Nanobody mutants against inosose dehydratase

Target, inosose dehydratase: MDFSLQLYSARNAQPLTEVLSGLAKMGYTQVEGFGGVYEDPDALRQMLDANGLSMPSGHFGIDELEADTARYIELAKYLGITRIFAPFLAPSERPQTEADWISFAHRLAQVGTKVQAAGLSFGWHNHDFEFQCEYNGRTPMEIILTEAPEIDWEADIAWIIRGGHDPISWIERYGSRITAVHVKDIAATGECADEDGWADVGFGTVQWGQILSVLQEKSRACVYVMEHDNPSDFARFAQRSLNSLKMLEGV

Starting nanobody, numbered sequentially along the chain: DVQLVESGGGLVQPGGSLRLSCAASGFTLSSYDMGWFRQAPGKEREFIGAIDNYYDSTQYAVSVKGRFTISRDNSKNTLYLQMNSLRPEDTAVYYCAAGNKFYWSSGEGYSYWGQGTLVTVSS

A model of the two together, with the target as the first chain:
């Protein structure tokens, strides 16, 4: 099991150089990128190399990917990213009809075709909103997966739960589409309010032991990416989460 | 020309509320991470919170979390700071800023700054 961390979790903790060296000292070998780290790709590449870190996955906005797919494919290759995920739609941009969700899925499929032709993988990373409504019996997440059948899914388990759905049921139905997983945890009701109710992995309510077992059996997940959207102590989050996941894996 | 203009500052009693606006011109606000900072007399500039351009997620300094809310209206190219349960220690000049840098609490990562709007919390 390859353990990664989404660098968004560290966005307000320390300068990026210090974040990466700290993660390497903790025992991370992989990180996942997001738009806030791509401004100077040469510097990022040097920092990754200096710390023995790889970046096999990265988040890229769908609008940016559509506007200049070739540029972002070249950037991904330069950084060593082999898995491109589009992660989010701003609330004002979210489809409000079945037809518009189908059109969105086709936009993802078109980007996916170009990315895959270049030898990389492409997928969608979910939040909660893809689970919070239905159109003729399908959630937006089902529409995406069925109308863009060739793209991958980076399954964010905690966001499925916050979307009001059972992640085990989704893994059993769509596990063959899952190639990467966000590992986040949710605090018990009323706890960690200063951290938006998120918890370090293994210190919340998410049954990661069971979920990892089902993922191993039913999915194609290659990368397990730790994330916490608002840690008050990034180093605590990163270290505890790594330790928890290693313990659950039996290492 | 790129410009950020804050408005909505003023005098308010402790426990009161105030909404600040930051109007952007010369650029599209939704293409940047947007932050709020404040500076009290004789103190260093303090990070208040930010909303990112990547996931529309917000982050707040501990001193204001649960009391302040950042939002934006892209159709008006405007950022907002809703301040509730105001305290005398919230008295400061409030600045909005735009940038795309990692490490949001650093003011050095922001390329554009407003001129500030004064908030005074006093009985």
């Amino acid at each position: 099991m390859d353990f990664s961390l989404q660098l968004y979790s560290a966005r307000n903790a320390q300068p990026l150089t210090e974040v990466l060296s700290g993660l390497a000292k903790m025992g991370y070998t992989q990180v996942e990128g997001f738009g806030g780290v791509y401004e100077d790709p040469d510097a990022l590449r040097q920092m990754l190399d200096a710390n023995g870190l790889s970046m096999p996955s990265g988040h890229f906005g769908i609008d940016e990917l559509e506007a200049d797919t070739a540029r972002y494919i070249e950037l991904a290759k330069y950084l060593g990213i082999t898995r491109i995920f589009a992660p989010f739609l701003a609330p004002s941009e979210r489809p409000q009809t079945e037809a518009d969700w189908i059109s969105f899925a086709h936009r993802l499929a078109q980007v996916g075709t170009k990315v895959q032709a270049a030898g990389l993988s492409f997928g969608w990373h979910n939040h909660d909103f893809e689970f919070q409504c239905e159109y003729n019996g399908r959630t937006p997440m089902e529409i995406i997966l069925t109308e863009a059948p060739e793209i991958d899914w980076e399954a964010d388990i905690a966001w499925i739960i916050r979307g009001g759905h059972d992640p085990i049921s989704w893994i059993e139905r769509y596990g063959s589409r899952i190639t990467a997983v966000h590992v986040k945890d949710i605090a018990a009701t009323g706890e960690c309010a200063d951290e938006d109710g998120w918890a370090d992995v293994g210190f919340g309510t998410v049954q990661w032991g069971q979920i990892l077992s089902v993922l191993q059996e039913k999915s194609r997940a290659c990368v397990y990416v730790m994330e916490h959207d608002n840690p008050s102590d990034f180093a605590r989050f990163a270290q505890r989460s790594l330790n928890s996941l290693k313990m659950l894996e039996g290492v | 020309d790129v410009q950020l203009v804050e408005s909505g500052g003023g005098l308010v009693q402790p426990g009161g509320s105030l909404r600040l606006s930051c109007a952007a011109s010369g650029f599209t606000l939704s293409s940047y991470d947007m932050g709020w900072f404040r500076q009290a007399p004789g103190k260093e500039r303090e990070f208040i919170g930010a909303i990112d351009n990547y996931y529309d997620s917000t982050q707040y300094a501990v001193s204001v979390k649960g009391r302040f809310t950042i939002s934006r209206d892209n159709s008006k190219n405007t950022l907002y700071l809703q301040m509730n349960s105001l305290r005398p220690e919230d008295t400061a000049v409030y600045y909005c800023a735009a940038g795309n840098k990692f490490y949001w609490s650093s003011g050095e990562g922001y390329s554009y700054w407003g001129q500030g709007t004064l908030v005074t919390v006093s009985s």

All structures and binding outcomes here come from a model, and none is measured.

1. S105H changes CDR3 Ser105, which only grazes target Asn12. Bottom line on S105H: predicted binding is about the same, so the starting design stays. His105 rests against Asn12, and binder Lys101 now meets target Glu39, but these contacts apparently add little.

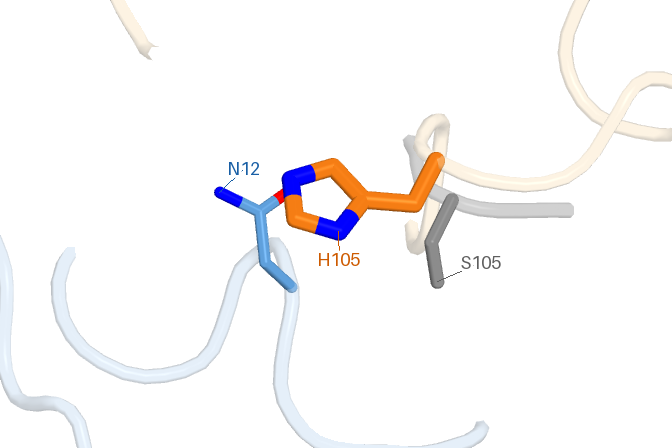
S105H beside target Asn12, with the old side chain gray, the new one orange and the target blue. Only one of the repeated predictions is pictured each time, with dashes for its possible hydrogen bonds; only those that persist from model to model count as bonds in the text.

2. Y55L replaces CDR2 Tyr55, which lies against target Tyr8, His59, Pro87, Phe88 and His127 and hydrogen-bonds to His59. Bearing this swap, the binder is predicted to bind with roughly unchanged strength, and Tyr55 stays. Leu55 keeps only Tyr8 and Phe88, while binder Tyr54 leaves target Gly35 and Gly36 to contact Tyr8 and hydrogen-bond to His59. Hydrophobic packing by leucine, helped by that shift, may cover the loss.

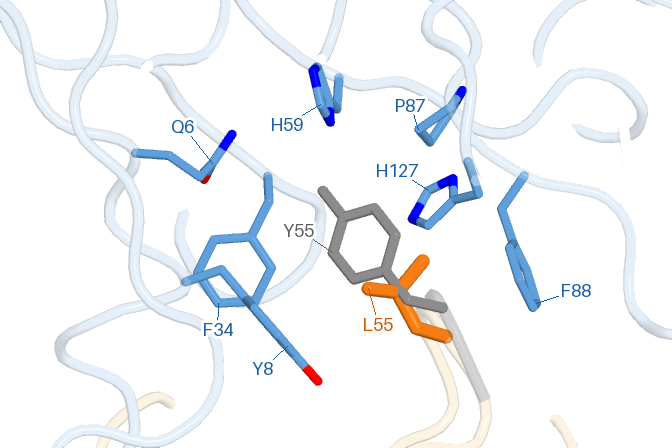
Y55L among target Tyr8, His59, Pro87, Phe88 and His127.

3. D56M changes CDR2 Asp56, which sits against target Phe88. The mutant is predicted to bind more strongly than the starting design, and it becomes the best design so far. Met56 touches the same residue. A flexible, nonpolar side chain probably suits that aromatic ring better than a carboxylate, which is costly to shield from water.

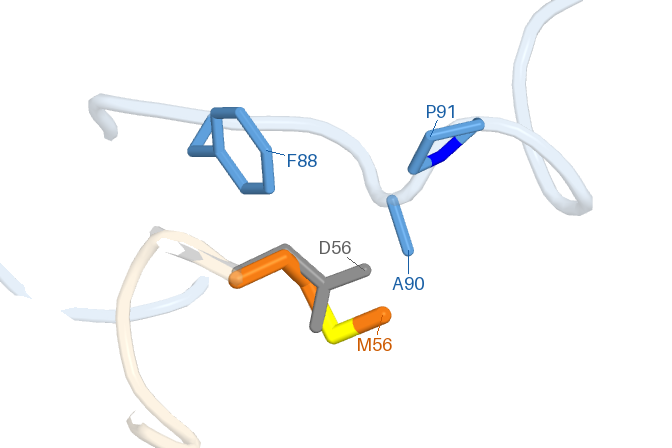
D56M near target Phe88, Ala90 and Pro91.

4. Y54I replaces CDR2 Tyr54, which lies across target Phe34, Gly35 and Gly36. Bottom line on Y54I: much poorer predicted binding, so Tyr54 stays. The model cannot place this mutant reliably. Glycines leave the target backbone exposed, and a flat ring plausibly covers it better than branched isoleucine does.

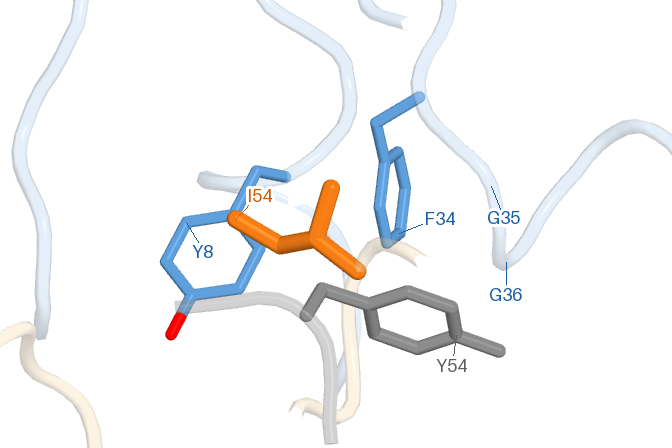
Y54I with target Tyr8, Phe34, Gly35 and Gly36.

5. K101G removes the side chain of CDR3 Lys101, which has no consistent partner on the target. With this swap, the binder is expected to bind more strongly, and K101G is carried forward with D56M. Gly101 just brushes target Gly36 and Glu39, and binder Trp104 loses its packing against target Asn12. These contacts do not explain the gain, though glycine may let the loop adopt a less strained shape.

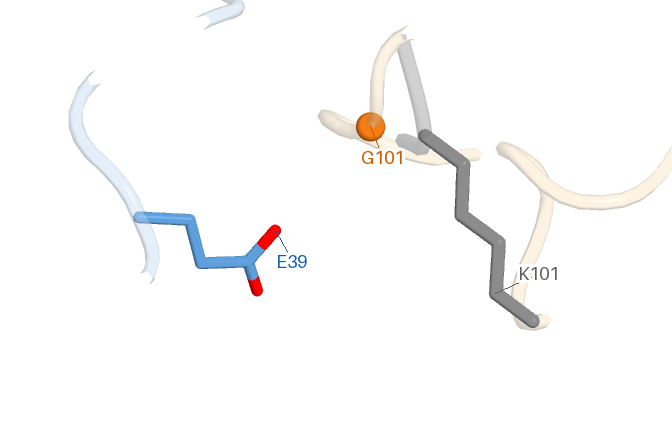
K101G beside target Glu39.

6. G109S adds a side chain at CDR3 Gly109, which makes no lasting contact with the target. The mutant is predicted to show weaker binding than the best design so far, and it is set aside. Ser109 finds no partner either, but binder Phe102 gains target Leu7, and binder Tyr103 loses its backbone hydrogen bond to target Arg11. The effect seems indirect, perhaps acting through loop shape.

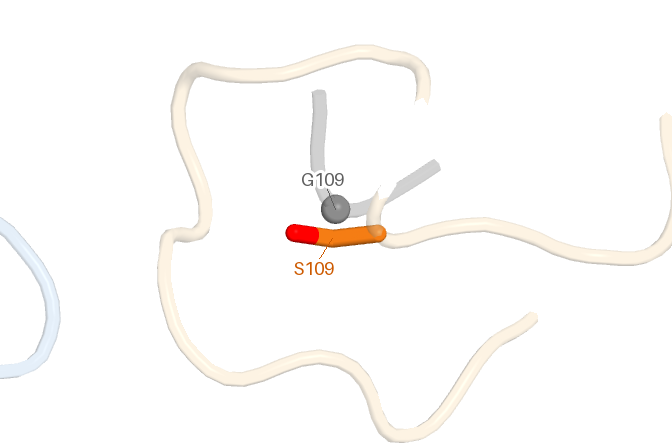
G109S, with no target residue close enough to draw.

7. Y55E/Q59F/W104I alters two loops. In CDR2, Tyr55 contacts target Tyr8, Phe34, Pro87 and Phe88 and hydrogen-bonds to target His59, while binder Gln59 hydrogen-bonds to target Asn12 and Asn230. CDR3 Trp104 leans on target Arg11, and their backbones share a hydrogen bond. Bottom line on the triple swap: far poorer predicted binding, and the mutant is dropped. No dependable complex emerges, and this mutant cannot show which swap is responsible.

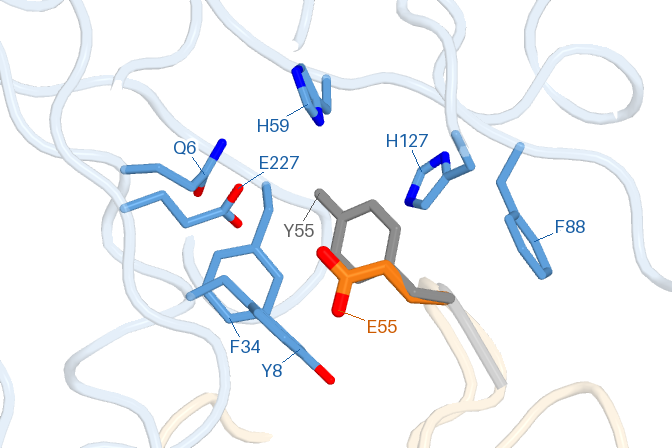
Y55E from the triple mutant, laid onto the earlier design's pose near target Tyr8, Phe34, His59 and Phe88.

8. Y55E alone puts a carboxylate where binder Tyr55 meets target Tyr8, Phe34, His59, Pro87 and Phe88. Bearing Y55E, the binder is predicted to bind far less strongly, so Tyr55 remains. The binding geometry is uncertain. Since leucine is tolerated, the likely problem is a negative charge in a largely aromatic pocket, with target Glu227 and Asp229 nearby. This swap could be enough to account for the previous result.

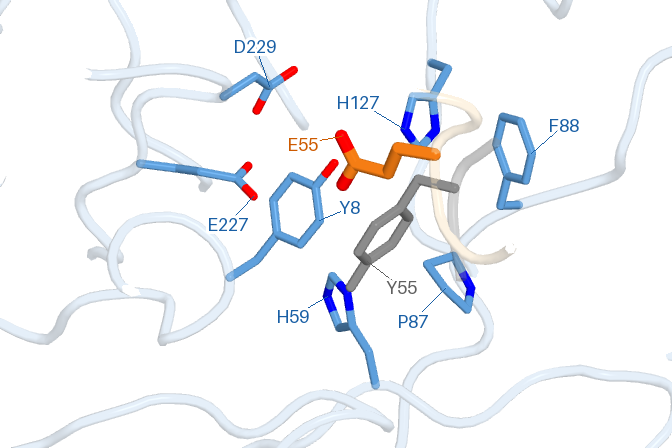
Y55E among target Tyr8, His59, Phe88, Glu227 and Asp229.

9. Y103H changes CDR3 Tyr103, which runs along target Asn12, Ala13, Gln14 and Pro15 and shares a backbone hydrogen bond with Arg11. The mutant is expected to bind much more weakly than the best design so far, and it is not kept. His103 retains the Arg11 bond and the Gln14 and Pro15 contacts, and it hydrogen-bonds to the Ala13 backbone. Packing against Asn12 and Ala13 disappears, suggesting that the larger ring's coverage matters more than an added polar bond.

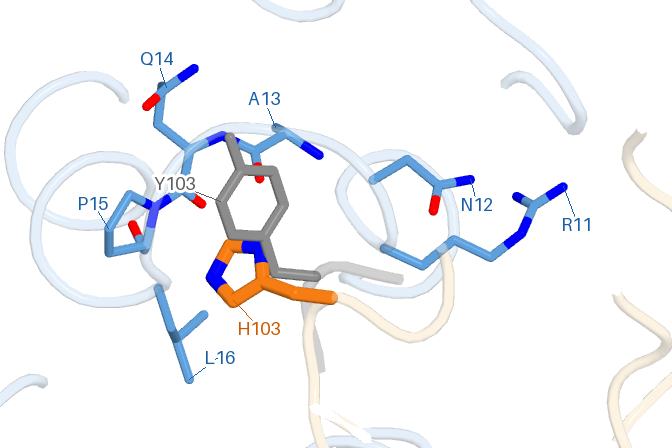
Y103H along target Arg11, Asn12, Ala13, Gln14 and Pro15.

10. Q59Y replaces CDR2 Gln59, which touches target Asn12 and hydrogen-bonds to both Asn12 and Asn230. Bottom line on Q59Y: computed binding is far poorer, and Gln59 stays. The model settles on no reliable arrangement. A slim amide can both donate and accept hydrogen bonds between the two asparagines, whereas a bulky, rigid ring probably cannot fit that spacing.

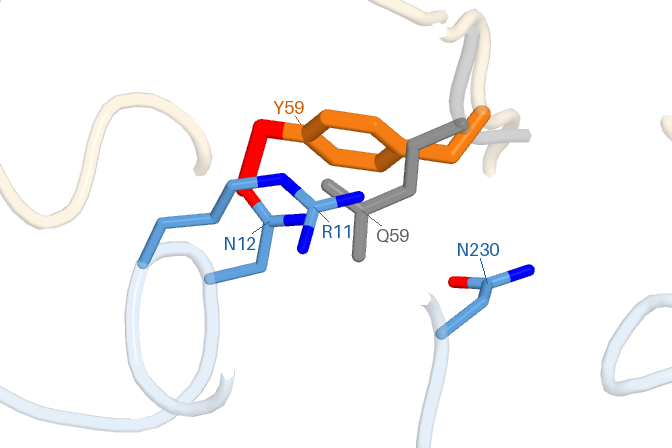
Q59Y with target Arg11, Asn12 and Asn230.

11. Y55G/S57N/S111G changes CDR2 Tyr55, in the pocket by target Tyr8, His59 and Phe88, along with two serines. CDR2 Ser57 skims target Tyr8, and CDR3 Ser111 has no regular target contact. With these swaps, the binder is expected to bind far less strongly, and none is retained. The complex is too uncertain to read contacts from. Emptying the pocket is a plausible cause, but none of these swaps is tested alone.

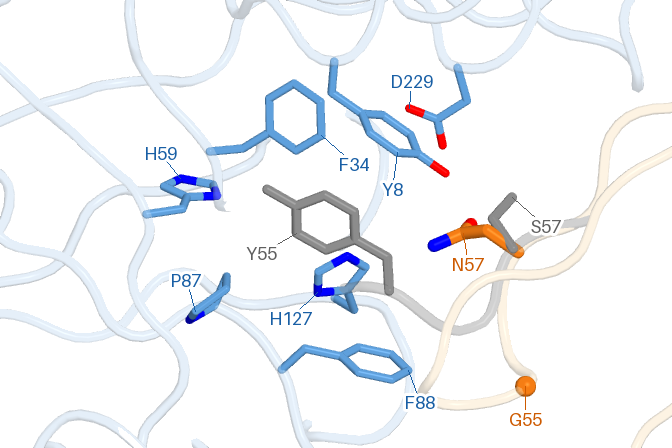
Y55G and S57N, laid onto the earlier design's pose near target Tyr8, Phe34, His59 and Phe88.

12. Y54S shrinks CDR2 Tyr54, which covers target Phe34, Gly35 and Gly36 and hydrogen-bonds to the Gly36 backbone. The mutant is predicted to show much weaker binding than the best design so far, so Tyr54 stays. No trustworthy placement is found. Neither a small hydroxyl side chain nor hydrophobic isoleucine substitutes here, which points to a need for tyrosine's flat surface and reach.

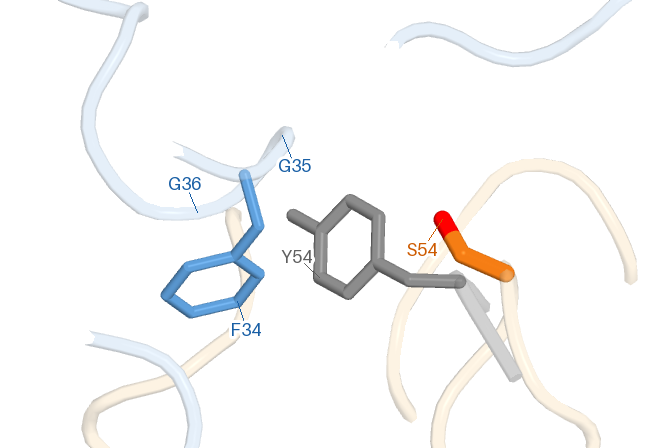
Y54S, laid onto the earlier design's pose beside target Phe34, Gly35 and Gly36.

13. W104D replaces CDR3 Trp104, which rests on target Arg11 and pairs with its backbone. Bottom line on W104D: much poorer modelled binding, and the swap is dropped. Aspartate could in principle pair with arginine, but the model yields no convincing complex. A short, charged side chain may lack the nonpolar bulk that this position needs.

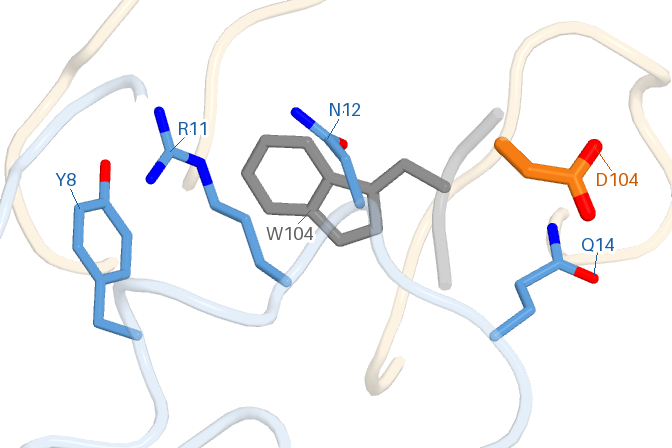
W104D near target Tyr8, Arg11, Asn12 and Gln14.

14. Y103Q changes binder Tyr103, which spans target Asn12 through Pro15 and bonds to the Arg11 backbone. Bearing Y103Q, the binder is predicted to bind less strongly, and Tyr103 remains. Gln103 keeps only the Gln14 contact, again suggesting that broad coverage matters. The contacts do not explain why glutamine costs less than histidine, which preserves more of them.

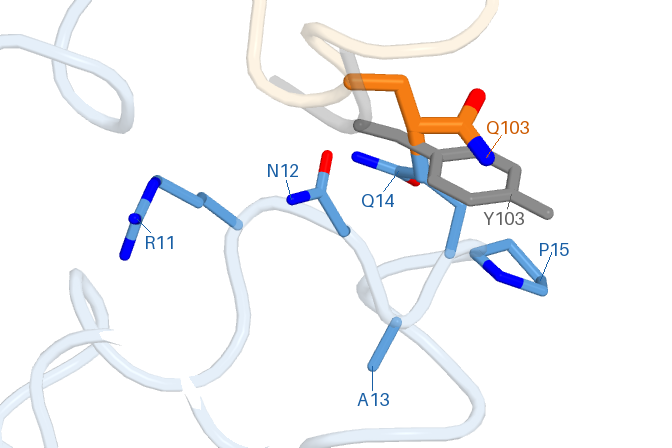
Y103Q along target Arg11, Asn12, Ala13, Gln14 and Pro15.

15. W104I/S105H/G109S combines three CDR3 swaps. Beforehand, Trp104 lies on target Arg11 and bonds to its backbone, Ser105 grazes target Asn12, and Gly109 has no stable contact. The mutant is expected to bind far more strongly than the best design so far, and it takes that place. Ile104 keeps the Arg11 backbone bond and packs against Asn12, His105 only brushes Asn12, and Ser109 has no target partner. Binder Phe102 picks up target Leu7 and Val19 and a backbone hydrogen bond with Gly36. Binder Lys65 loses its salt bridge to target Asp196, and binder Tyr103 loses its bond to Arg11. Alone, S105H is neutral in the starting design and G109S is unfavorable, while W104I is never isolated, so no single swap gets the credit. Together they may reshape the loop and seat Phe102 more snugly.

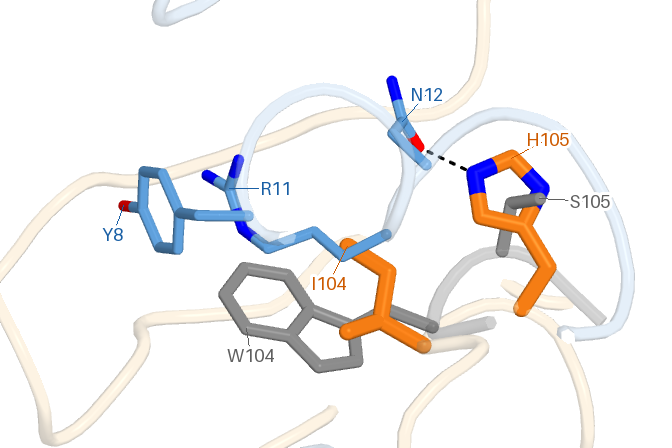
W104I and S105H beside target Tyr8, Arg11 and Asn12.

The best design overall carries D56M/K101G/W104I/S105H/G109S. Its interface is modelled with confidence, and its predicted binding is far stronger than that of the starting design.

Final sequence: DVQLVESGGGLVQPGGSLRLSCAASGFTLSSYDMGWFRQAPGKEREFIGAIDNYYMSTQYAVSVKGRFTISRDNSKNTLYLQMNSLRPEDTAVYYCAAGNGFYIHSGESYSYWGQGTLVTVSS

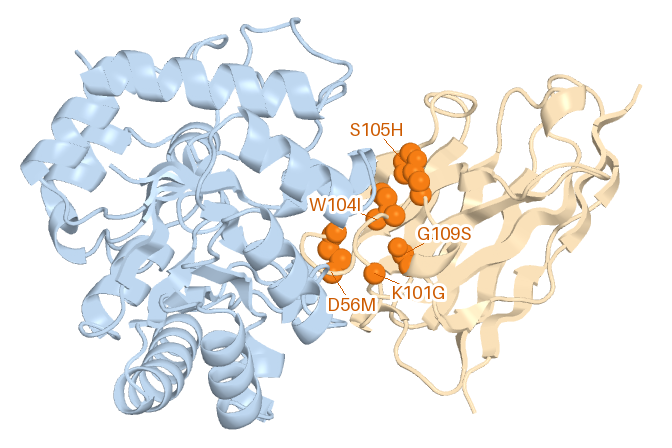
The whole final complex, with the target pale blue, the binder pale orange and the side chains that differ from the start as orange spheres.

Against this target, the predictions favor mostly aromatic and nonpolar contacts from CDR2 and CDR3. In CDR2, they favor Tyr54 over target Phe34 to Gly36, tyrosine or leucine at 55 by target Tyr8 and Phe88, and nonpolar Met56 against Phe88. Polar contacts come from binder Gln59, between target Asn12 and Asn230, and binder Asp52, never varied, which hydrogen-bonds to target Tyr8 and forms a salt bridge with Arg11.

In CDR3, Phe102, also never varied, fills a hydrophobic site that includes target Leu7, Leu16, Val19, Phe34 and Val37. Around it, the predictions favor flexible Gly101, broad Tyr103 along target Asn12 to Pro15, and Ile104 bonded to the target Arg11 backbone, in combination with His105 and Ser109. They argue against acidic side chains at binder positions 55, 56 and 104, smaller replacements for Tyr54 or Tyr103, a bulky ring at 59, and G109S on its own.